Mutational analysis of a nanobody designed against ORF066

The target is ORF066, represented by this sequence: MTPEQTNALTLIYYYLRQEAADDYETYEHATIKKDGNVEMIEISREQHLEEAMKWAVQEIEKQFKLVPEPNKPTIERN

The starting nanobody, numbered sequentially along its chain, is: QVQLVESGGGLVQPGGSLRLSCAASGFTGGIISTAWFRQAPGKEREGVSWLDLIDGTTTYVDSVKDRFTISRHNANNTVYLQMNMLKPEDTAIYYCAAGGFGDSSDGLYAFSYWGQGTQVTVSS

The predicted pose of the binder on its target:
């Protein structure tokens, strides 16, 4: 791994570790609209964690230059 | 426990400068992004600047571009906002935020941790 890849993976790991350990039930999300105004939206922990996981997958793919495989089912092999 | 504490606000004349600081503590190691927001009296909160800590990308809203600079000092987990050429319309409470993720065509980020704010007043 390059130093950049190692740094990115380390930040992603500790961020997800913190999110998994949190005990909040809801989160405030700040969305910045095109005009610069901010919309504050309260979302559930379930929705927050789903978005965090999607982000983490995308960030790993970006940093490691992975190509996602579409709709591949899991198959056990011996 | 994550805590964010802003400092460096105050009263300044038009054309002046201020540097805001955001000290972060209680993180277990993973701050992936940080940002500054502001809210003027009677107005909605708006984004000002943000920093992606994974790739170092900085972003600014048009109204502060070329006047404000976001930066970090990794050794003490401190984020700064250098504000130059201040105008009366920059008067607001400035908030730092951290832990945001996401990049979308509809918006920018979901920030989970917020400071309590510091007042900036630009007045003659």
């Amino acid at each position: 791994m390059t130093p950049e890849q190692t740094n990115a993976l380390t930040l992603i790991y500790y961020y997800l570790r913190q999110e998994a350990a949190d005990d909040y039930e809801t989160y405030e999300h700040a969305t910045i609209k095109k005009d610069g105004n901010v919309e504050m939206i309260e979302i559930s922990r379930e929705q927050h964690l789903e978005e965090a996981m999607k982000w983490a997958v995308q960030e790993i793919e970006k940093q490691f230059k992975l190509v996602p495989e579409p709709n591949k089912p899991t198959i056990e092999r011996n | 426990q994550v805590q964010l504490v802003e400092s460096g606000g105050g009263l300044v004349q038009p054309g002046g400068s201020l540097r805001l600081s955001c000290a972060a503590s209680g993180f277990t190691g993973g701050i992936i992004s940080t940002a500054w927001f502001r809210q003027a009296p009677g107005k909605e909160r708006e984004g000002v600047s943000w920093l992606d800590l994974i790739d170092g990308t900085t972003t600014y809203v048009d109204s502060v571009k070329d006047r404000f600079t976001i930066s970090r000092h990794n050794a003490n987990n401190t984020v700064y906002l250098q504000m130059n050429m201040l105008k009366p319309e920059d008067t607001a409470i400035y908030y730092c935020a951290a832990g945001g993720f996401g990049d979308s065509s509809d918006g920018l980020y979901a920030f989970s941790y917020w400071g309590q704010g510091t007042q900036v007043t630009v007045s003659s």

All structures and binding effects described here are computational predictions, not experimental measurements.

1. The first variant combines T28P in CDR1 with F111L in CDR3. In the parent, Thr28 grazes target Tyr14 and Gln18, and Phe111 grazes target Glu28 and Ala30. The variant ranks lower and is discarded. It cannot be placed on the target with confidence, leaving no contacts to explain the result.

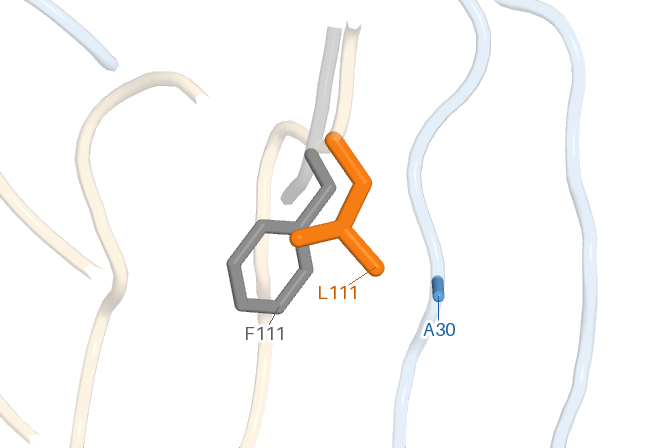
F111L is shown near target Ala30, with the old side chain gray, the new one orange and the target blue. These views use one predicted model apiece and draw its polar contacts as dashes; the text counts only contacts that most of the models share.

2. D55T removes a CDR2 salt bridge to target Lys62, while L108F enlarges a CDR3 residue lying loosely against target Ile32. The pair is expected to enhance affinity and becomes the parent. Thr55 only brushes target Gln63, but Phe108 makes a main-chain hydrogen bond with target Ile32, on which binder Phe111 now packs. A closer fit to this target strand may outweigh the lost salt bridge.

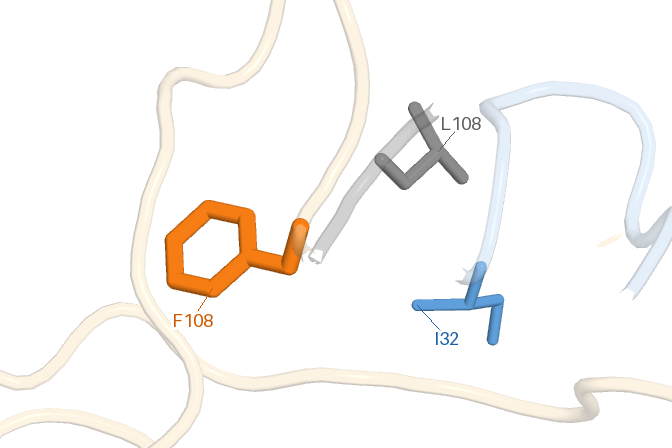
L108F is shown beside target Ile32.

3. Y109L and F111L replace CDR3 aromatics that pack on target Thr31 and Ile32, respectively. This variant ranks higher and is carried forward. Leu109 and Leu111 form backbone hydrogen bonds with target Ala30 and Glu28, although the bond from Phe108 disappears. Framework Glu46 and Asp62 also engage target Gly36 and Lys34. The smaller side chains may let CDR3 pair more closely with the strand.

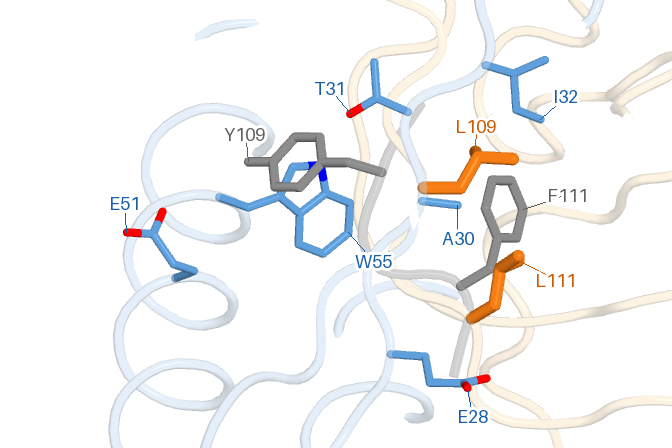
Y109L and F111L are shown with target Glu28, Ala30, Thr31 and Ile32.

4. G30W adds bulk where CDR1 skims target Leu11, Tyr14 and Tyr15, and A110K lengthens a CDR3 residue resting on target His29. The result is a much poorer predicted binder. Trp30 packs on target Leu11 and Tyr14, and Lys110 on His29 and Glu51, but the framework loses its hold on target Lys34 and Gly36. The added volume may lever the nanobody away from that loop.

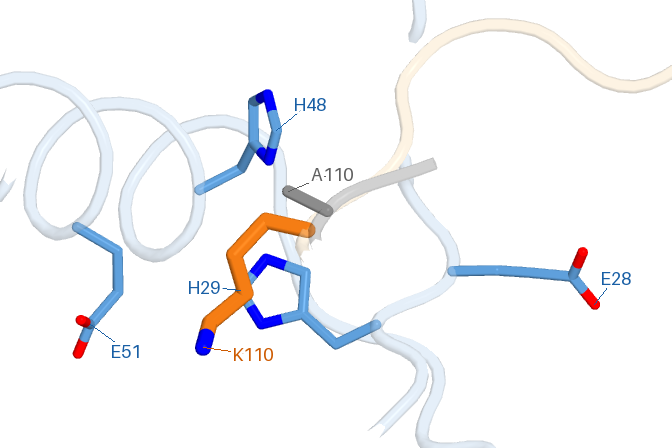
A110K is shown among target Glu28, His29, His48 and Glu51.

5. Three mutations come together in I54H, D106G and A110Y. Ile54 of CDR2 packs on the helical target residues Ala8, Leu11, Trp55 and Glu59; in CDR3, Asp106 grazes target Thr31 and Ile32, and Ala110 meets His29. The variant ranks far lower, with no reliable binding mode. A polar histidine may suit the largely hydrophobic helical patch poorly, but the other mutations could equally be responsible.

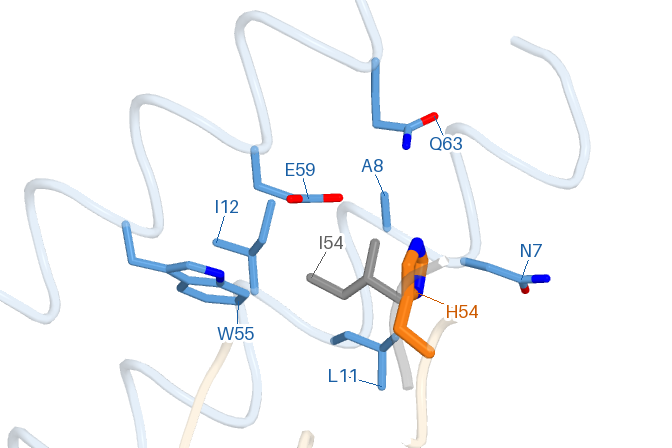
I54H is shown with target Ala8, Leu11, Trp55 and Glu59.

6. T28P is next paired with I32L, both in CDR1. Thr28 lies at the fringe near target Tyr14 and Gln18, whereas binder Ile32 packs on target Leu11, Tyr15 and Trp55. Predicted affinity is essentially unchanged, and the parent stays. Both replacements keep the old contacts, suggesting that this hydrophobic patch accepts either isomer.

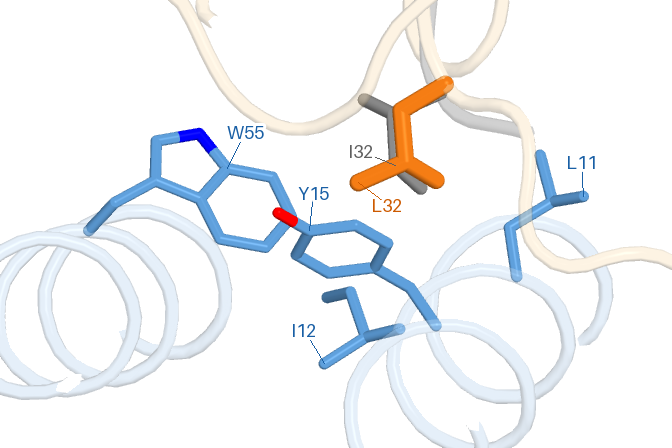
I32L is shown against target Leu11, Tyr15 and Trp55.

7. I32L, at that same patch, now accompanies G102L and D106T in CDR3. Gly102 lightly contacts target Trp55, and Asp106 lightly contacts target Thr31 and Ile32. The combination is expected to enhance affinity greatly and becomes the parent. All three positions keep their partners, while binder Leu109 gains packing on target Ile32 and Phe101 and Ala110 ease off target His29. These small changes hardly explain so large a gain, which may involve a better-organized CDR3.

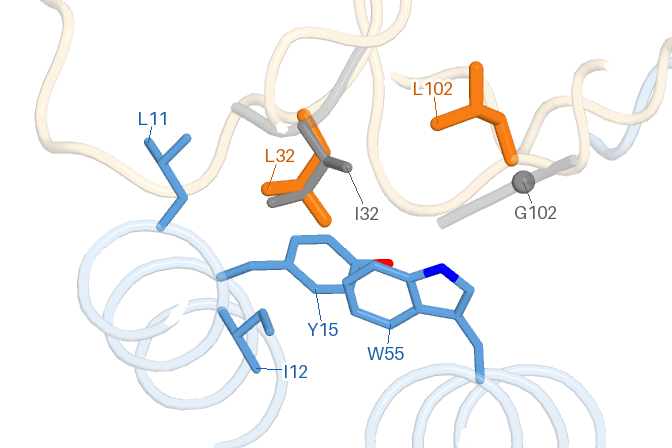
I32L and G102L are shown with target Leu11, Tyr15 and Trp55.

8. This variant carries G29P, F108L and L109F. Gly29 of CDR1 skirts target Tyr14 and Gln18, Phe108 packs on target His29, and Leu109 bonds to the backbone of target Ala30 while packing on target Ile32. It is a poorer predicted binder than the parent. Pro29 gains packing on Tyr14 and both CDR3 positions retain their interactions, so the contacts offer no clear cause.

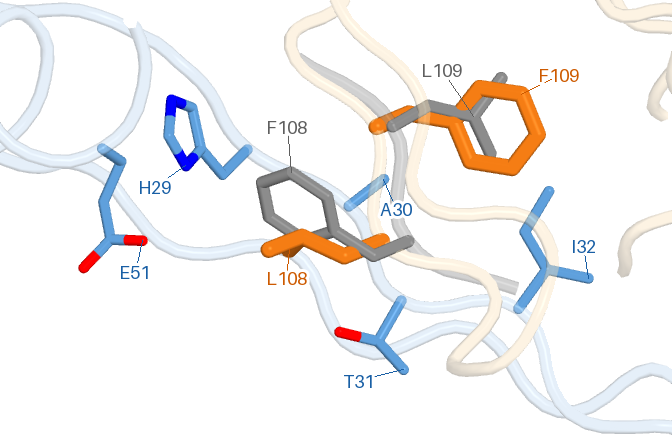
L109F and F108L are shown along target His29, Ala30, Thr31 and Ile32.

9. G30N and G107L replace two glycines. Gly30 lies near target Tyr14, Tyr15 and Gln18, and Gly107 of CDR3 shares a backbone hydrogen bond with target Ile32. The ranking drops sharply. Yet Asn30 packs on Gln18, and Leu107 keeps the bond and adds packing on target Ile32. One or both loops may need a backbone conformation that glycine adopts most easily.

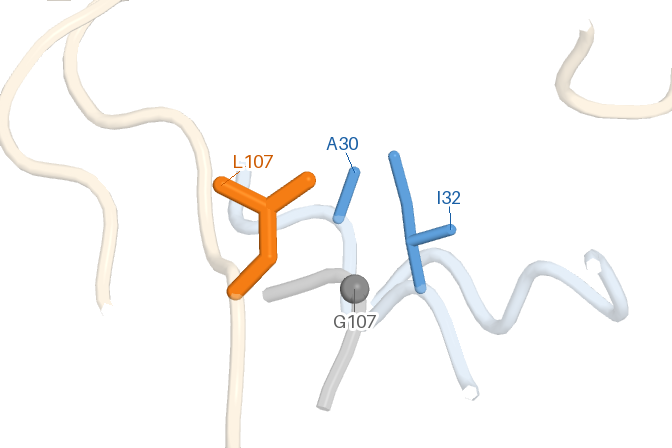
G107L is shown near target Ala30 and Ile32.

10. G29P and F108L return on their own, altering the residues beside target Tyr14 and His29, respectively. The variant ranks level with the parent, which is retained. Pro29 packs on Tyr14 and Leu108 on His29, while binder Trp114 loses packing on target Met40. Since variant 8 differs only by L109F, its decline points to that mutation, perhaps because a ring fits less well against the strand.

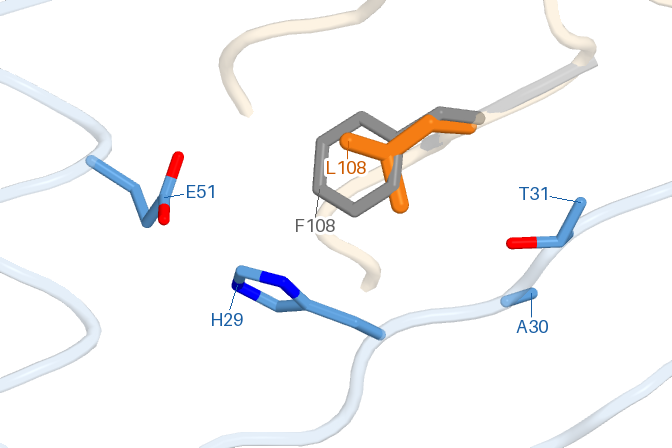
F108L is shown with target His29, Ala30, Thr31 and Glu51.

11. L32I, G107L and F108W alter the binder residue on target Leu11, Tyr15 and Trp55, the glycine bonded to target Ile32, and the ring on target His29. Together they are expected to reduce affinity substantially. The old contacts survive and Trp108 extends to target Thr31 and Glu51, but the framework loses Gly36 and its backbone bond to Lys34 on the target. A bulkier CDR3 may displace it.

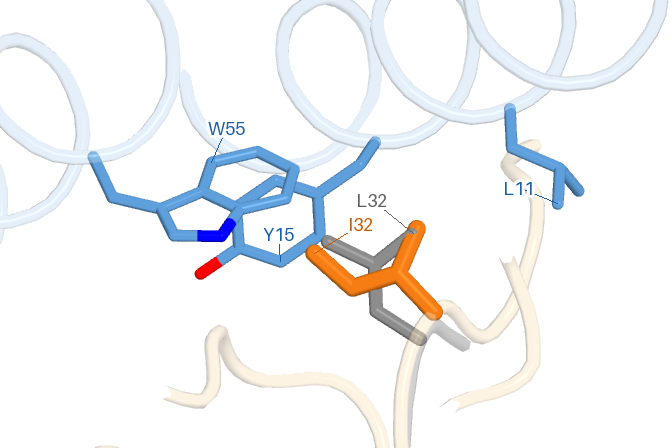
L32I is shown against target Leu11, Tyr15 and Trp55.

12. I54L changes the CDR2 residue packed on target Ala8, Leu11, Ile12 and Trp55, and L109Q makes the side chain on target Ile32 polar. This variant ranks much lower. Leu54 trades target Ile12 for Glu59; Gln109 keeps its backbone bond to target Ala30 but stops packing on Ile32. Binder Asp62 and Trp114 also lose their hydrogen bonds to the target. Poorer hydrophobic fit at either site could be responsible.

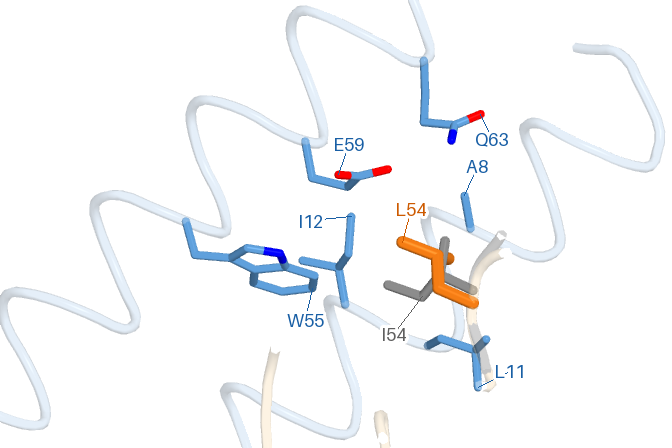
I54L is shown among target Ala8, Leu11, Ile12, Trp55 and Glu59.

13. F108Y and A110Y introduce tyrosines where Phe108 rests on target His29 and Ala110 just reaches target Glu28, His29 and His48. A far poorer predicted binder results. Tyr108 moves to target Thr31, Tyr110 takes over His29, and binder Leu111 and Trp114 lose their hydrogen bonds to target Glu28. Crowding probably pries this end of CDR3 off the strand.

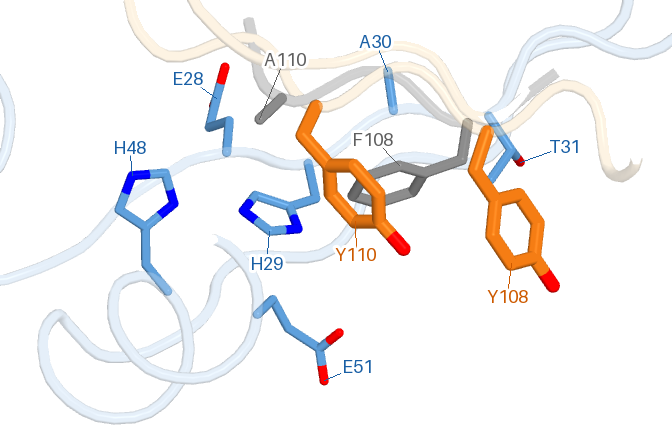
A110Y and F108Y are shown with target Glu28, His29, Thr31 and His48.

14. W50V and G107W both border target Ile32, which Trp50 of CDR2 packs against and Gly107 binds through the backbone. The pair is expected to reduce affinity. Val50 scarcely reaches that isoleucine, while Trp107 packs on it and preserves the bond. The relocated ring apparently does not make up for losing Trp50, the glycine, or both.

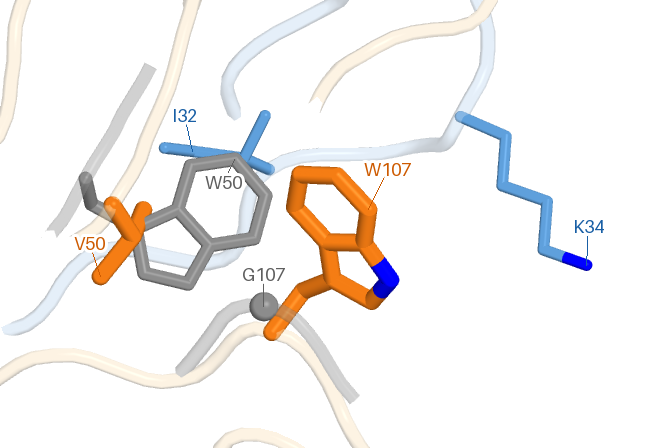
G107W and W50V are shown near target Ile32 and Lys34.

15. L32I, F108L and L111F restore starting residues where the parent packs on target Leu11, Tyr15 and Trp55, packs on target His29, and bonds to the backbone of target Glu28, respectively. The variant ranks far below the parent. Positions 32 and 108 keep their contacts, but Phe111 lacks the backbone bond, and the framework loses contacts with target Lys34 and Gly36. This partly reverses variant 3, suggesting that leucine at 111 helps seat the nanobody.

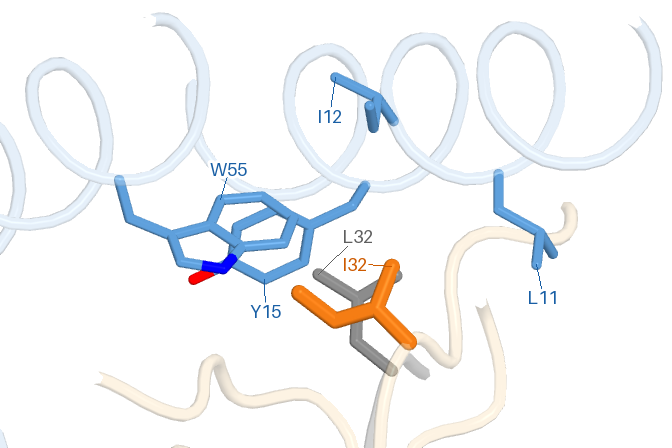
L32I is shown with target Leu11, Ile12, Tyr15 and Trp55.

16. G107N and Y113K modify the glycine bonded to target Ile32 and a CDR3 tyrosine that brushes target Gln18. Predicted affinity falls. Asn107 keeps the backbone bond and also reaches the main chain of target Ile32 with its side chain, whereas Lys113 finds no stable partner. Losing either the tyrosine or the glycine's flexibility may outweigh the added bond.

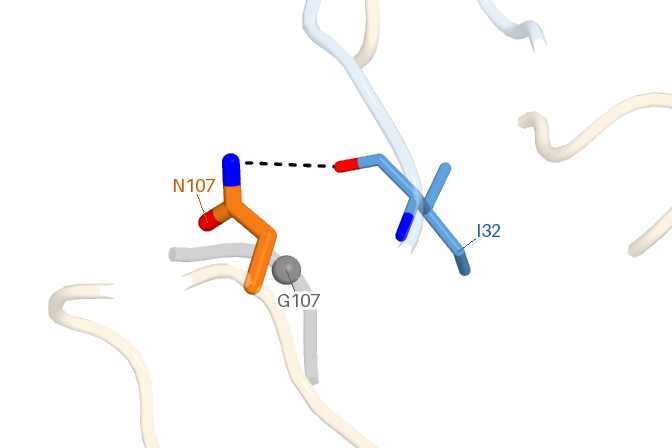
G107N is shown beside target Ile32.

17. L32P and L111A replace the leucine on target Leu11, Tyr15 and Trp55 and the leucine bonded to target Glu28. The variant is a markedly poorer predicted binder. Pro32 retains only Tyr15, and neither Ala111 nor binder Trp114 bonds to Glu28. The shorter residues probably leave both the helical patch and the strand inadequately covered.

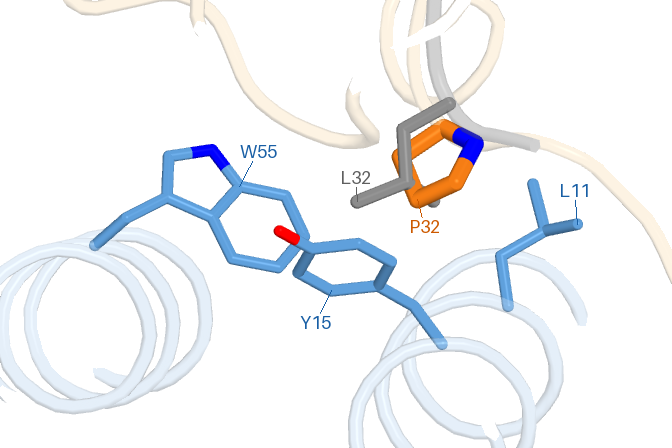
L32P is shown facing target Leu11, Tyr15 and Trp55.

18. L32F puts a ring into the same helical patch, and A110T enlarges the alanine near target Glu28, His29 and His48. A large reduction in affinity is expected. The nanobody shifts: Phe32 packs on target Tyr14 and Tyr15, leaving Leu11 and Trp55, Thr110 packs on His29, and framework contacts with target Lys34 and Gly36 are lost. Either side chain may be too large for the original fit.

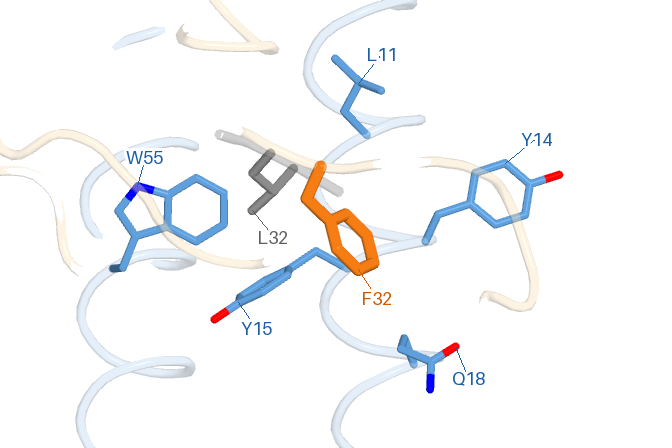
L32F is shown with target Leu11, Tyr14, Tyr15 and Trp55.

19. L102P and F108L change the CDR3 residues that graze target Trp55 and pack on target His29. This variant ranks much lower. Pro102 packs on Trp55, but Leu108 only skims the strand and binder Leu109 loses target Ile32. Because F108L is tolerated in variant 10, distortion of the loop by proline is the likelier cause.

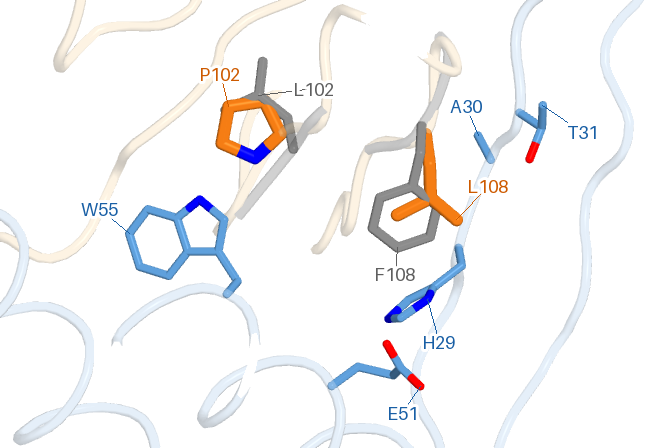
F108L and L102P are shown with target His29, Ala30, Thr31 and Trp55.

The best design overall is variant 7, which ranks far higher than the starting nanobody and has a confidently predicted interface. It carries I32L, D55T, G102L, D106T, L108F, Y109L and F111L, giving this sequence: QVQLVESGGGLVQPGGSLRLSCAASGFTGGILSTAWFRQAPGKEREGVSWLDLITGTTTYVDSVKDRFTISRHNANNTVYLQMNMLKPEDTAIYYCAAGGFLDSSTGFLALSYWGQGTQVTVSS

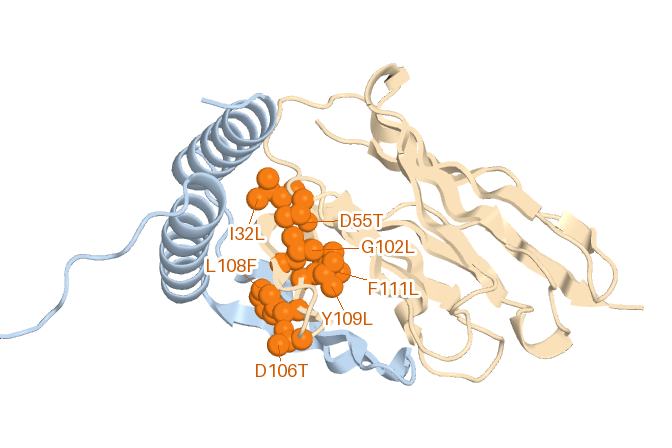
The final complex is shown with the target pale blue, the binder pale orange and the mutated side chains as orange spheres.

The predictions favor a binder that covers both the helices and the adjoining strand of ORF066. The helices call for hydrophobic side chains: a medium aliphatic residue at binder position 32 on target Leu11, Tyr15 and Trp55, Ile54 on target Ala8, Leu11, Ile12 and Trp55, and aromatic Phe101 among target Tyr15, His48, Glu51, Ala52 and Trp55. Along the strand, binder Gly107, Leu109 and Leu111 make backbone bonds to target Ile32, Ala30 and Glu28. Binder Phe37 and Trp50 cover target Ile32, Phe108 covers His29, and Trp114 meets Glu28 and Met40, while framework Glu46, Gly47, Val61 and Asp62 hold the target around Lys34 and Gly36.

Although most mutations are tested only in combination, the predictions favor keeping binder glycines 30 and 107, alanine at 110, and leucine at 102, 109 and 111. They disfavor a ring at 109 and, less certainly, proline at 32 or 102, phenylalanine at 32, and polar residues at 54 or 109. Added side-chain contacts appear to be a poor trade when they cost the backbone pairing or the framework's hold on the target.